Substitutions in a nanobody against a DUF6916 domain-containing protein

The target was a DUF6916 domain-containing protein from Nitrospirillum amazonense.

Target sequence: MLGELKAEHFLPLIDQDFTVTYPDYQETLKLYEIEHGKKSVAPGRFRDPFSLFFNGSDPERVLNQQIHPVTHPTLGTLEIFLVPLGRNENGTFYYQAVFS

Starting nanobody, numbered sequentially rather than by an antibody scheme: DVQLVESGGGLVQPGGSLRLSCAASGRTLSNFPNGWFRQAPGKEREFVVAILTNGFTVDAVSLEGRFTISRDNAKNTVYLQINSLRPEDTAVYYCASQRPAPGGFTLSPSSFDYWGQGTLVTVSS

The two are predicted to dock like this:
Amino acid sequence: MLGELKAEHFLPLIDQDFTVTYPDYQETLKLYEIEHGKKSVAPGRFRDPFSLFFNGSDPERVLNQQIHPVTHPTLGTLEIFLVPLGRNENGTFYYQAVFS
Amino acid sequence: DVQLVESGGGLVQPGGSLRLSCAASGRTLSNFPNGWFRQAPGKEREFVVAILTNGFTVDAVSLEGRFTISRDNAKNTVYLQINSLRPEDTAVYYCASQRPAPGGFTLSPSSFDYWGQGTLVTVSS
Repeated sequence: MLGELKAEHFLPLIDQDFTVTYPDYQETLKLYEIEHGKKSVAPGRFRDPFSLFFNGSDPERVLNQQIHPVTHPTLGTLEIFLVPLGRNENGTFYYQAVFS
Repeated sequence: DVQLVESGGGLVQPGGSLRLSCAASGRTLSNFPNGWFRQAPGKEREFVVAILTNGFTVDAVSLEGRFTISRDNAKNTVYLQINSLRPEDTAVYYCASQRPAPGGFTLSPSSFDYWGQGTLVTVSS
């Protein structure tokens, strides 16, 4: 379950490629940053939140804000909710995955 | 049955601003990615800006953020705000709509299945 993953599971994977695959489309996402979220003042939250940040490789496509099948050789396929945040100077897009 | 109708084009002075409209029928625009393209005389049609179903916007890297897209769901209309107009912005501006694809949105003109007739923007020199 994605709820059991911690930032430490991704630390050794910084600068490595993850793959998102659809029938006629494949995007390569490079993990470039892990950010620990601020502690929430909302009651009941227990797990420390963190975010993963990915650079895409295709300047002609942006992944939708949705759950995507994201694959890495070490972790297998994970169902990760990705949020497009913006566009890099080279035209590729960058994304956030929030783990709360 | 899908129709996209652009309006709001015209003659404008450099440094001015203009807002184009794209009214749709036969398709609820909030359920589809929508974009603006333009074609200057003697040039190929080029991507300007798009808005995805979730509101995320995509700008052409070369246009320096002078073009802003927005959507009014109640009127089923998409807008293009053009600021700091330059003579090289003279073109026919086209509204287009894209069928959602699994996974992502594509900027290529070939990925848009419906197009408006275009509206001419002329920036005087």

All structures and binding outcomes below are computed predictions, with no measurements behind them.

1. V58I, in CDR2, left predicted binding about the same. The valine rested against target F93, and the isoleucine, one carbon larger, also reached target V62 and R87. There appeared to be room for a bigger hydrophobic side chain, but filling it brought no clear benefit. The starting nanobody remained the template, the best design so far on which each candidate was built.

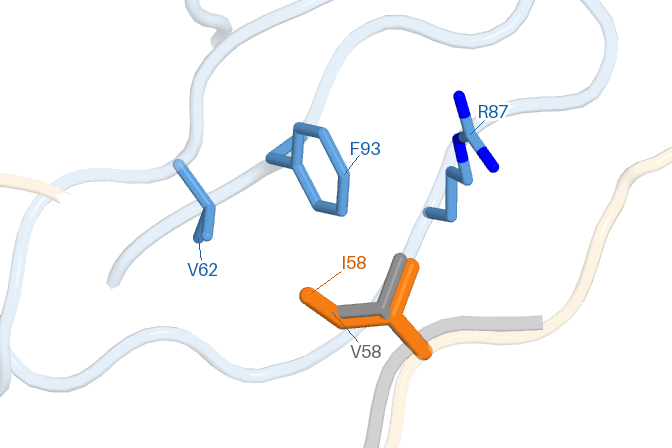
V58I beside target V62, R87 and F93, with the old side chain in gray, the new one in orange and target residues in blue. These views use one predicted model apiece and draw its polar contacts as dashes; the text goes by what most predictions agree on, which may be fewer bonds.

2. S108R, in CDR3, made no appreciable difference to the modelled interface. The serine only grazed target E60, whereas the arginine lay against it and formed a salt bridge. The backbone of binder P102 also gained a hydrogen bond to target Q66. However, the new positive charge sat close to target R61, and that repulsion may have offset the attraction. The substitution was not kept.

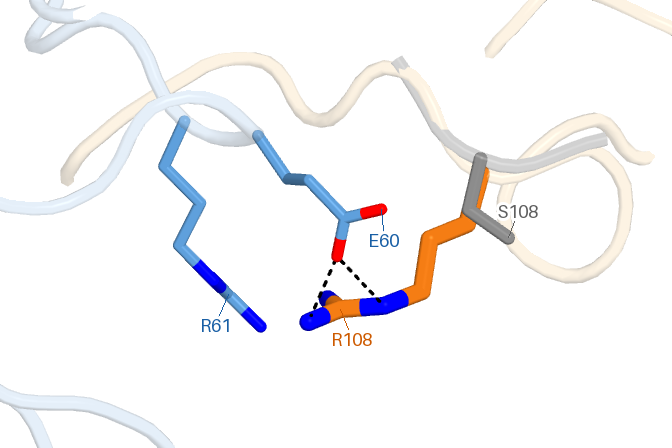
S108R with target E60 and R61.

3. G104T, in CDR3, gave a predicted gain. Glycine, having no side chain, had only brushed target V62, L63 and N64. Threonine settled against Y25 and R61, both on target strands, and its backbone formed a hydrogen bond to target N64. The likely benefit was that a side chain now covered surface that glycine had left unused. This candidate became the template.

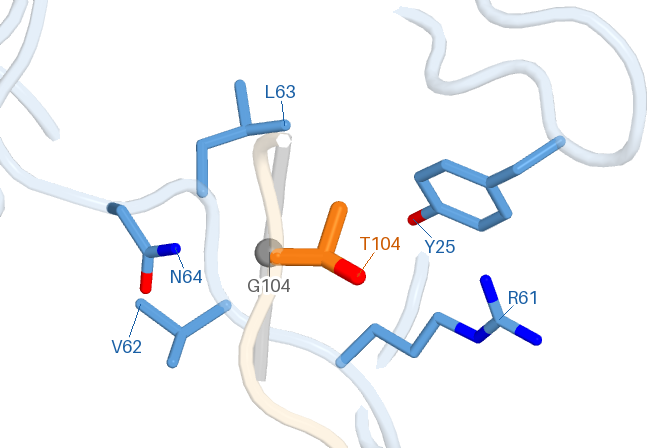
G104T among target Y25, R61, V62, L63 and N64.

4. F56S/T104M/L107E produced a large predicted loss, and the complex could no longer be modelled reliably. In the template, F56 of CDR2 lay across the target strand at P84, L85 and G86, while T104 met target Y25 and R61. In CDR3, L107 leaned on target E60 and shared a backbone hydrogen bond with it. Serine would give up the broad aromatic contact, methionine would need more length accommodated, and glutamate would bring a negative charge next to E60. Any of these could have contributed, and none was carried forward.

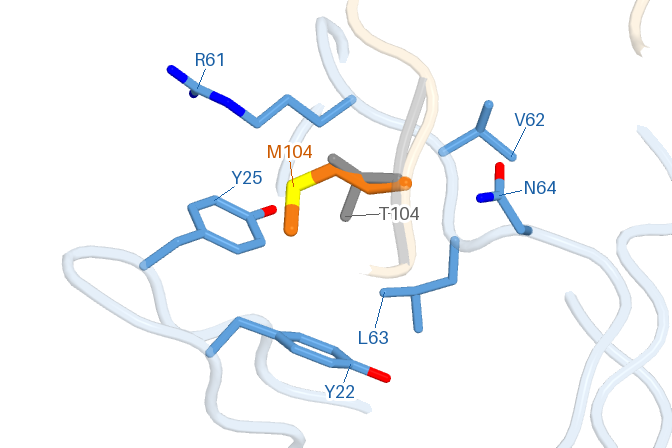
T104M with target Y22, Y25, R61, V62, L63 and N64.

5. With N54S, in CDR2, the modelled interface improved. The asparagine had formed a hydrogen bond to Q65, in a target loop, and the smaller serine simply touched that residue. The contacts do not explain the gain, though they show that losing a hydrogen bond need not make a design worse. S54 joined T104 in the new template.

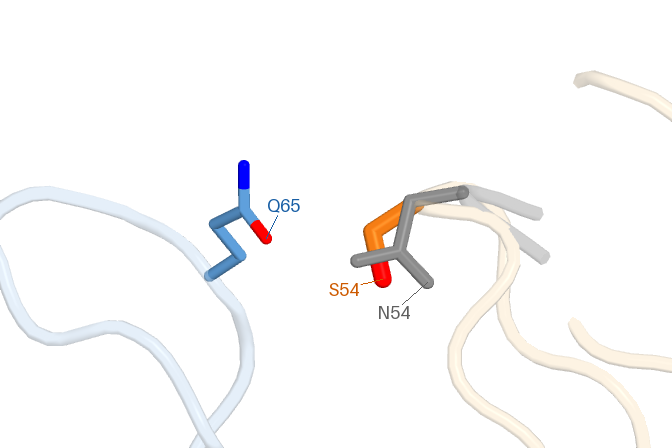
N54S next to target Q65.

6. G103I/T104H/T106W, all in CDR3, was predicted to improve binding. I103 kept the glycine's backbone hydrogen bond with target N64 and added hydrophobic contact with target Y22. H104 lay against target Y25 and R61, as the threonine had. W106 gave up the threonine's hydrogen bond to target R61 for one to E60, and rested against both residues. Elsewhere, binder F56 gained contact with target V62, binder V58 with target R87, and the backbone of binder A101 formed a hydrogen bond to target N64. Larger side chains plausibly covered more of the target while the loop kept its backbone pairing, but no single substitution can be credited. All three entered the template.

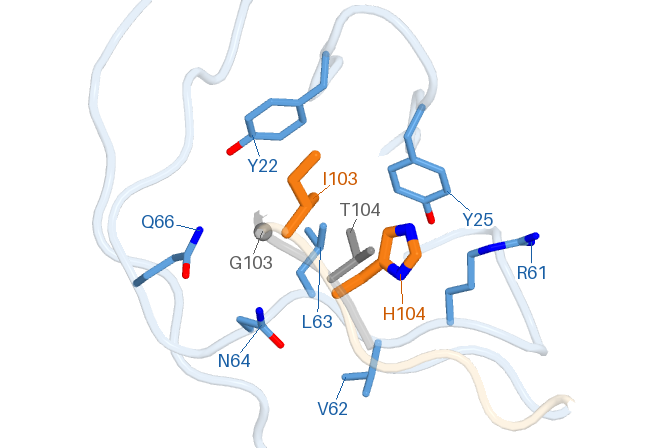
G103I and T104H with target Y22, Y25, R61, V62, L63, N64 and Q66.

7. I103R was predicted to impair binding. Like isoleucine, arginine touched target Y22 and kept the backbone hydrogen bond with target N64, so the contacts alone do not account for the loss. One possibility is that a compact hydrophobic group suits the tyrosine ring better than a long, charged chain that is costly to remove from water. The template kept I103.

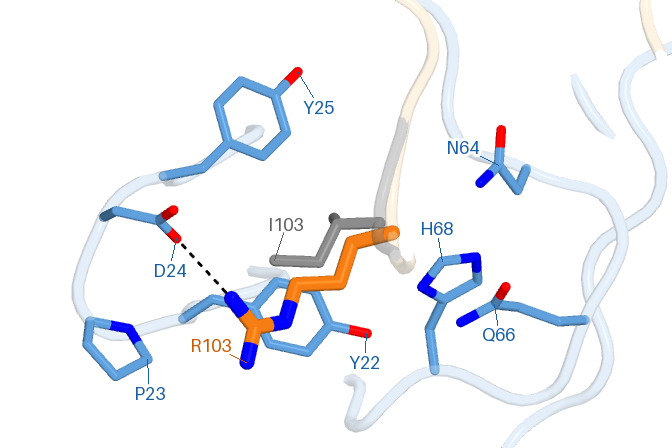
I103R with target Y22, P23, D24, Y25, N64, Q66 and H68.

8. D59L, in CDR2, was essentially neutral for predicted binding. Both aspartate and leucine formed a hydrogen bond to target R87 through their backbone. An interaction made by the main chain can survive a complete change of side-chain chemistry, which probably explains why removing the negative charge mattered so little. D59 stayed in the template.

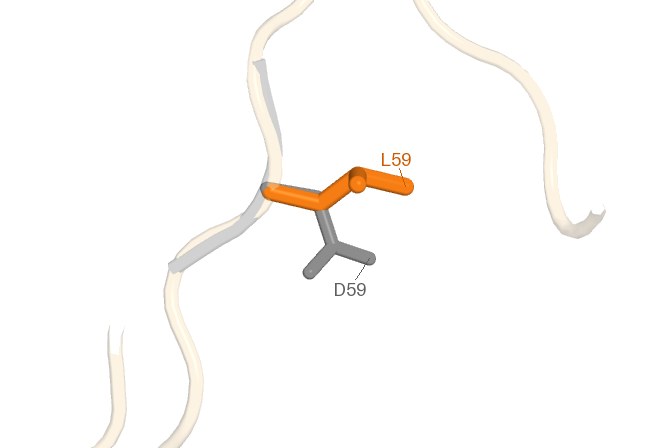
D59L, with no target residue close enough to be drawn.

9. The modelled interface deteriorated with F105W, in CDR3. Both aromatic residues lay against target V62 and paired with it backbone to backbone, and the backbone of binder P102 even gained a hydrogen bond to target N64. These contacts offer no clear cause. The larger indole ring may have fitted less comfortably against the valine, and F105 was retained.

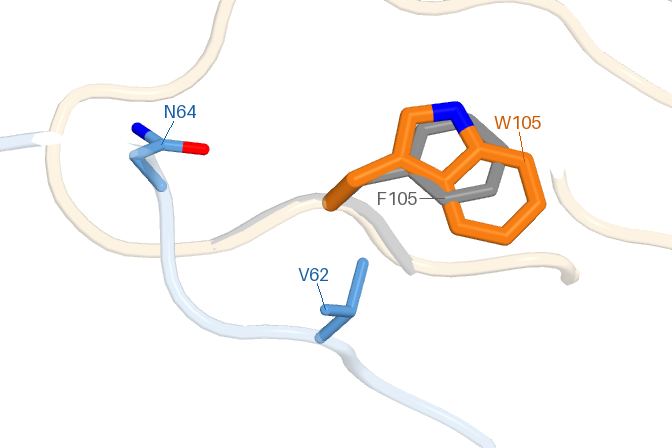
F105W beside target V62 and N64.

10. W106Y brought neither a predicted gain nor a loss. Tyrosine still rested against target E60 and R61 but lacked the tryptophan's hydrogen bond to E60. This suggests that the bond was dispensable, and that either ring could cover these two long, charged side chains. The template was unchanged.

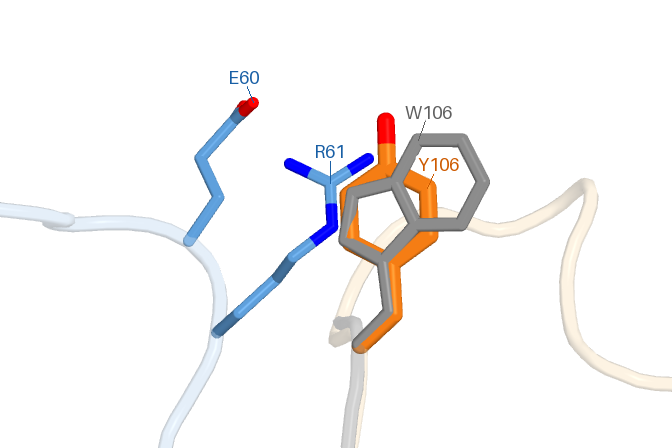
W106Y with target E60 and R61.

11. S54G/F56D/I103R was predicted to impair binding severely, leaving no trustworthy model of the complex. In the template, S54 touched target Q65, I103 met target Y22, and F56 sat in a largely nonpolar patch formed by target V62, P84, L85, G86 and F93. I103R had already been unfavorable alone, and an aspartate would be poorly matched to that patch. The share of each substitution, including the loss of the serine side chain, could not be separated. The candidate was discarded.

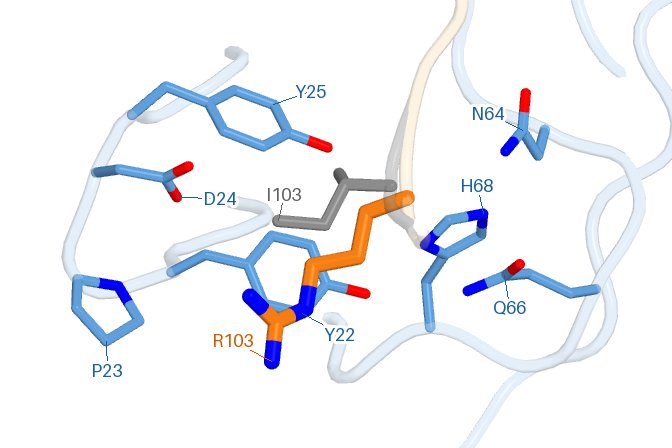
I103R, one substitution in this candidate, with target Y22, P23, D24, Y25, N64, Q66 and H68.

12. With F56Y/H104R/F105L the modelled interface deteriorated sharply, and the nanobody's placement became uncertain. Tyrosine would add a hydroxyl group to the patch that F56 occupied. Arginine would put a positive charge where H104 met target Y25 and R61, risking repulsion from the latter, and leucine would remove the ring that lay on target V62. Each change looks modest, but these reasons remain conjecture because none was tested alone. The template stayed as it was.

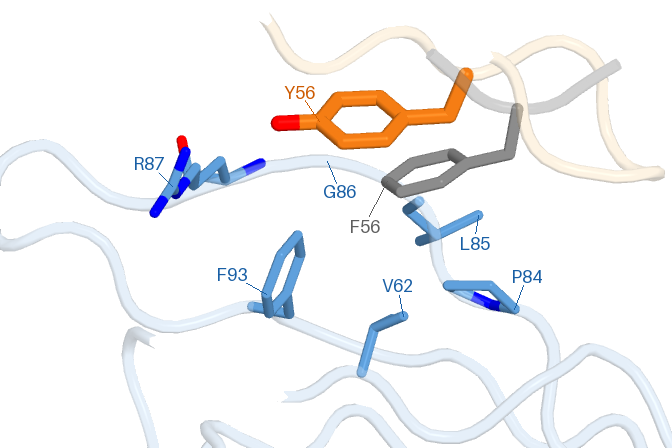
F56Y with target V62, P84, L85, G86, R87 and F93.

13. S54N, a return to the original residue, left the modelled interface about as good as before. The hydrogen bond to target Q65 reappeared, and the backbone of binder P102 gained one to target N64. Serine's advantage in candidate 5 was therefore not repeated, perhaps because it depended on the earlier CDR3 sequence or was never very robust. S54 was kept.

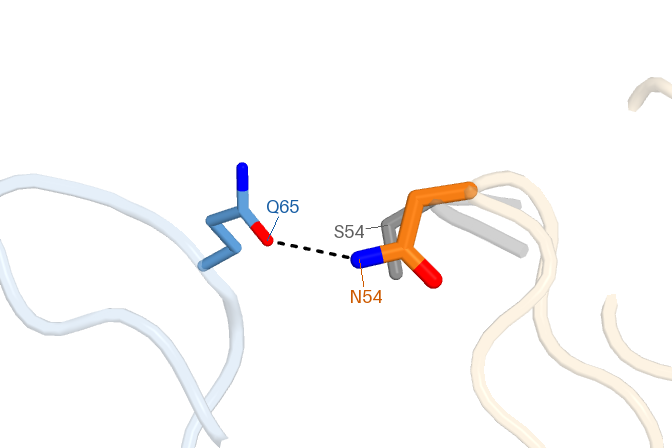
S54N next to target Q65.

14. S54R also had little effect on predicted binding. Arginine touched target Q65, as serine did, and the backbone hydrogen bond from binder P102 to target N64 appeared again. With small, amide and long charged side chains all faring alike in this template, position 54 seemed to be a permissive site. The substitution was not adopted.

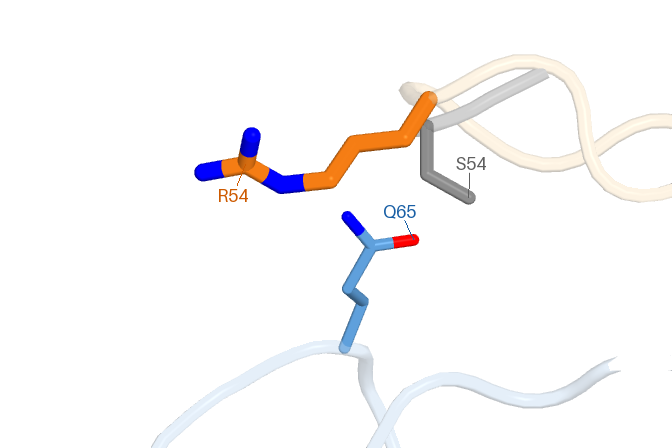
S54R next to target Q65.

15. A large predicted loss followed S54M/A101K/F105W, for which no dependable binding arrangement emerged. In the template, S54 touched target Q65, A101 in CDR3 formed a backbone hydrogen bond to target N64, and F105 lay on target V62. F105W had been unfavorable alone, though less drastically. Given the tolerance seen at position 54, the long, charged lysine is a reasonable suspect for the further damage, but it was never isolated. None of these changes was kept.

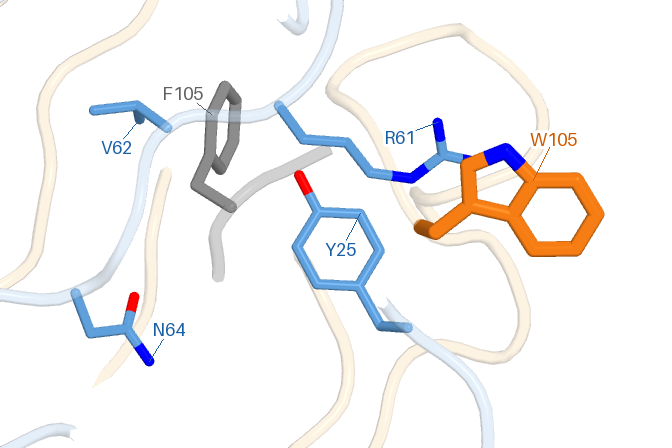
F105W, with the variant laid onto the template's pose, near target Y25, R61, V62 and N64.

16. P102L, in CDR3, left predicted binding effectively unchanged. Proline's backbone formed a hydrogen bond to target Q66, and leucine kept it while adding one to target N64. As in other candidates, an extra bond from this position did not amount to a better design. The template retained P102.

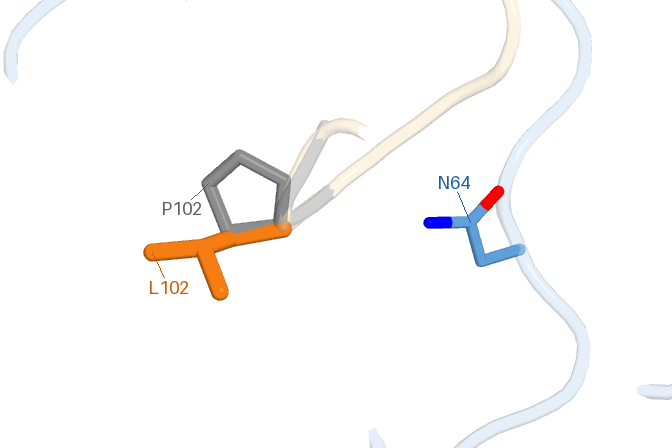
P102L near target N64.

The best design overall was candidate 6, which differed from the starting nanobody by N54S/G103I/G104H/T106W. Its interface was modelled with confidence, and it showed a large predicted gain over the start.

Final sequence: DVQLVESGGGLVQPGGSLRLSCAASGRTLSNFPNGWFRQAPGKEREFVVAILTSGFTVDAVSLEGRFTISRDNAKNTVYLQINSLRPEDTAVYYCASQRPAPIHFWLSPSSFDYWGQGTLVTVSS

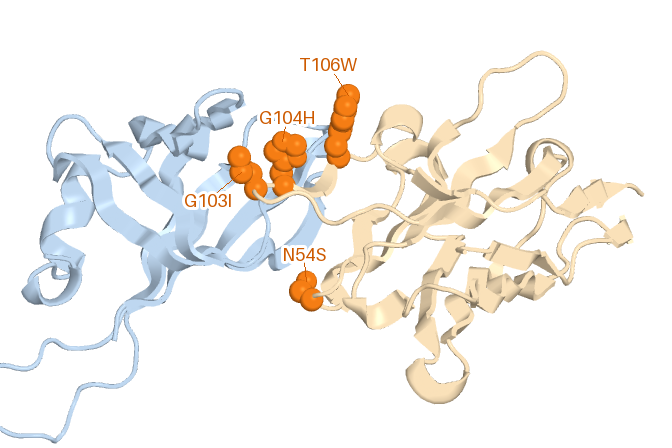
The whole final complex, with the target in pale blue, the binder in pale orange and side chains that differ from the start as orange spheres.

For this target, the predictions favor a CDR3 that runs alongside target residues 60 to 64, with binder positions 103, 105 and 107 pairing backbone to backbone with N64, V62 and E60. Along that stretch they favor isoleucine at 103 against target Y22, a side chain such as threonine or histidine at 104 against target Y25 and R61, and phenylalanine at 105 on target V62. Either tryptophan or tyrosine served at 106, over target E60 and R61.

In CDR2, the models support keeping F56 on the target patch of V62, P84, L85, G86 and F93. Every candidate that replaced it fared far worse in the predictions, although always alongside other substitutions. Valine or isoleucine suited position 58, near target F93 and R87, which framework residue V61 of the binder also touched in the final design. Binder positions 54, 59, 102 and 108 tolerated the single changes tried.

The predictions argue most directly against arginine at 103 and tryptophan at 105, and more tentatively against placing a charge beside a like charge at target E60 or R61. Added hydrogen bonds or a salt bridge did not by themselves ensure a predicted gain, whereas both CDR3 improvements involved giving a glycine position a side chain that reached a target tyrosine.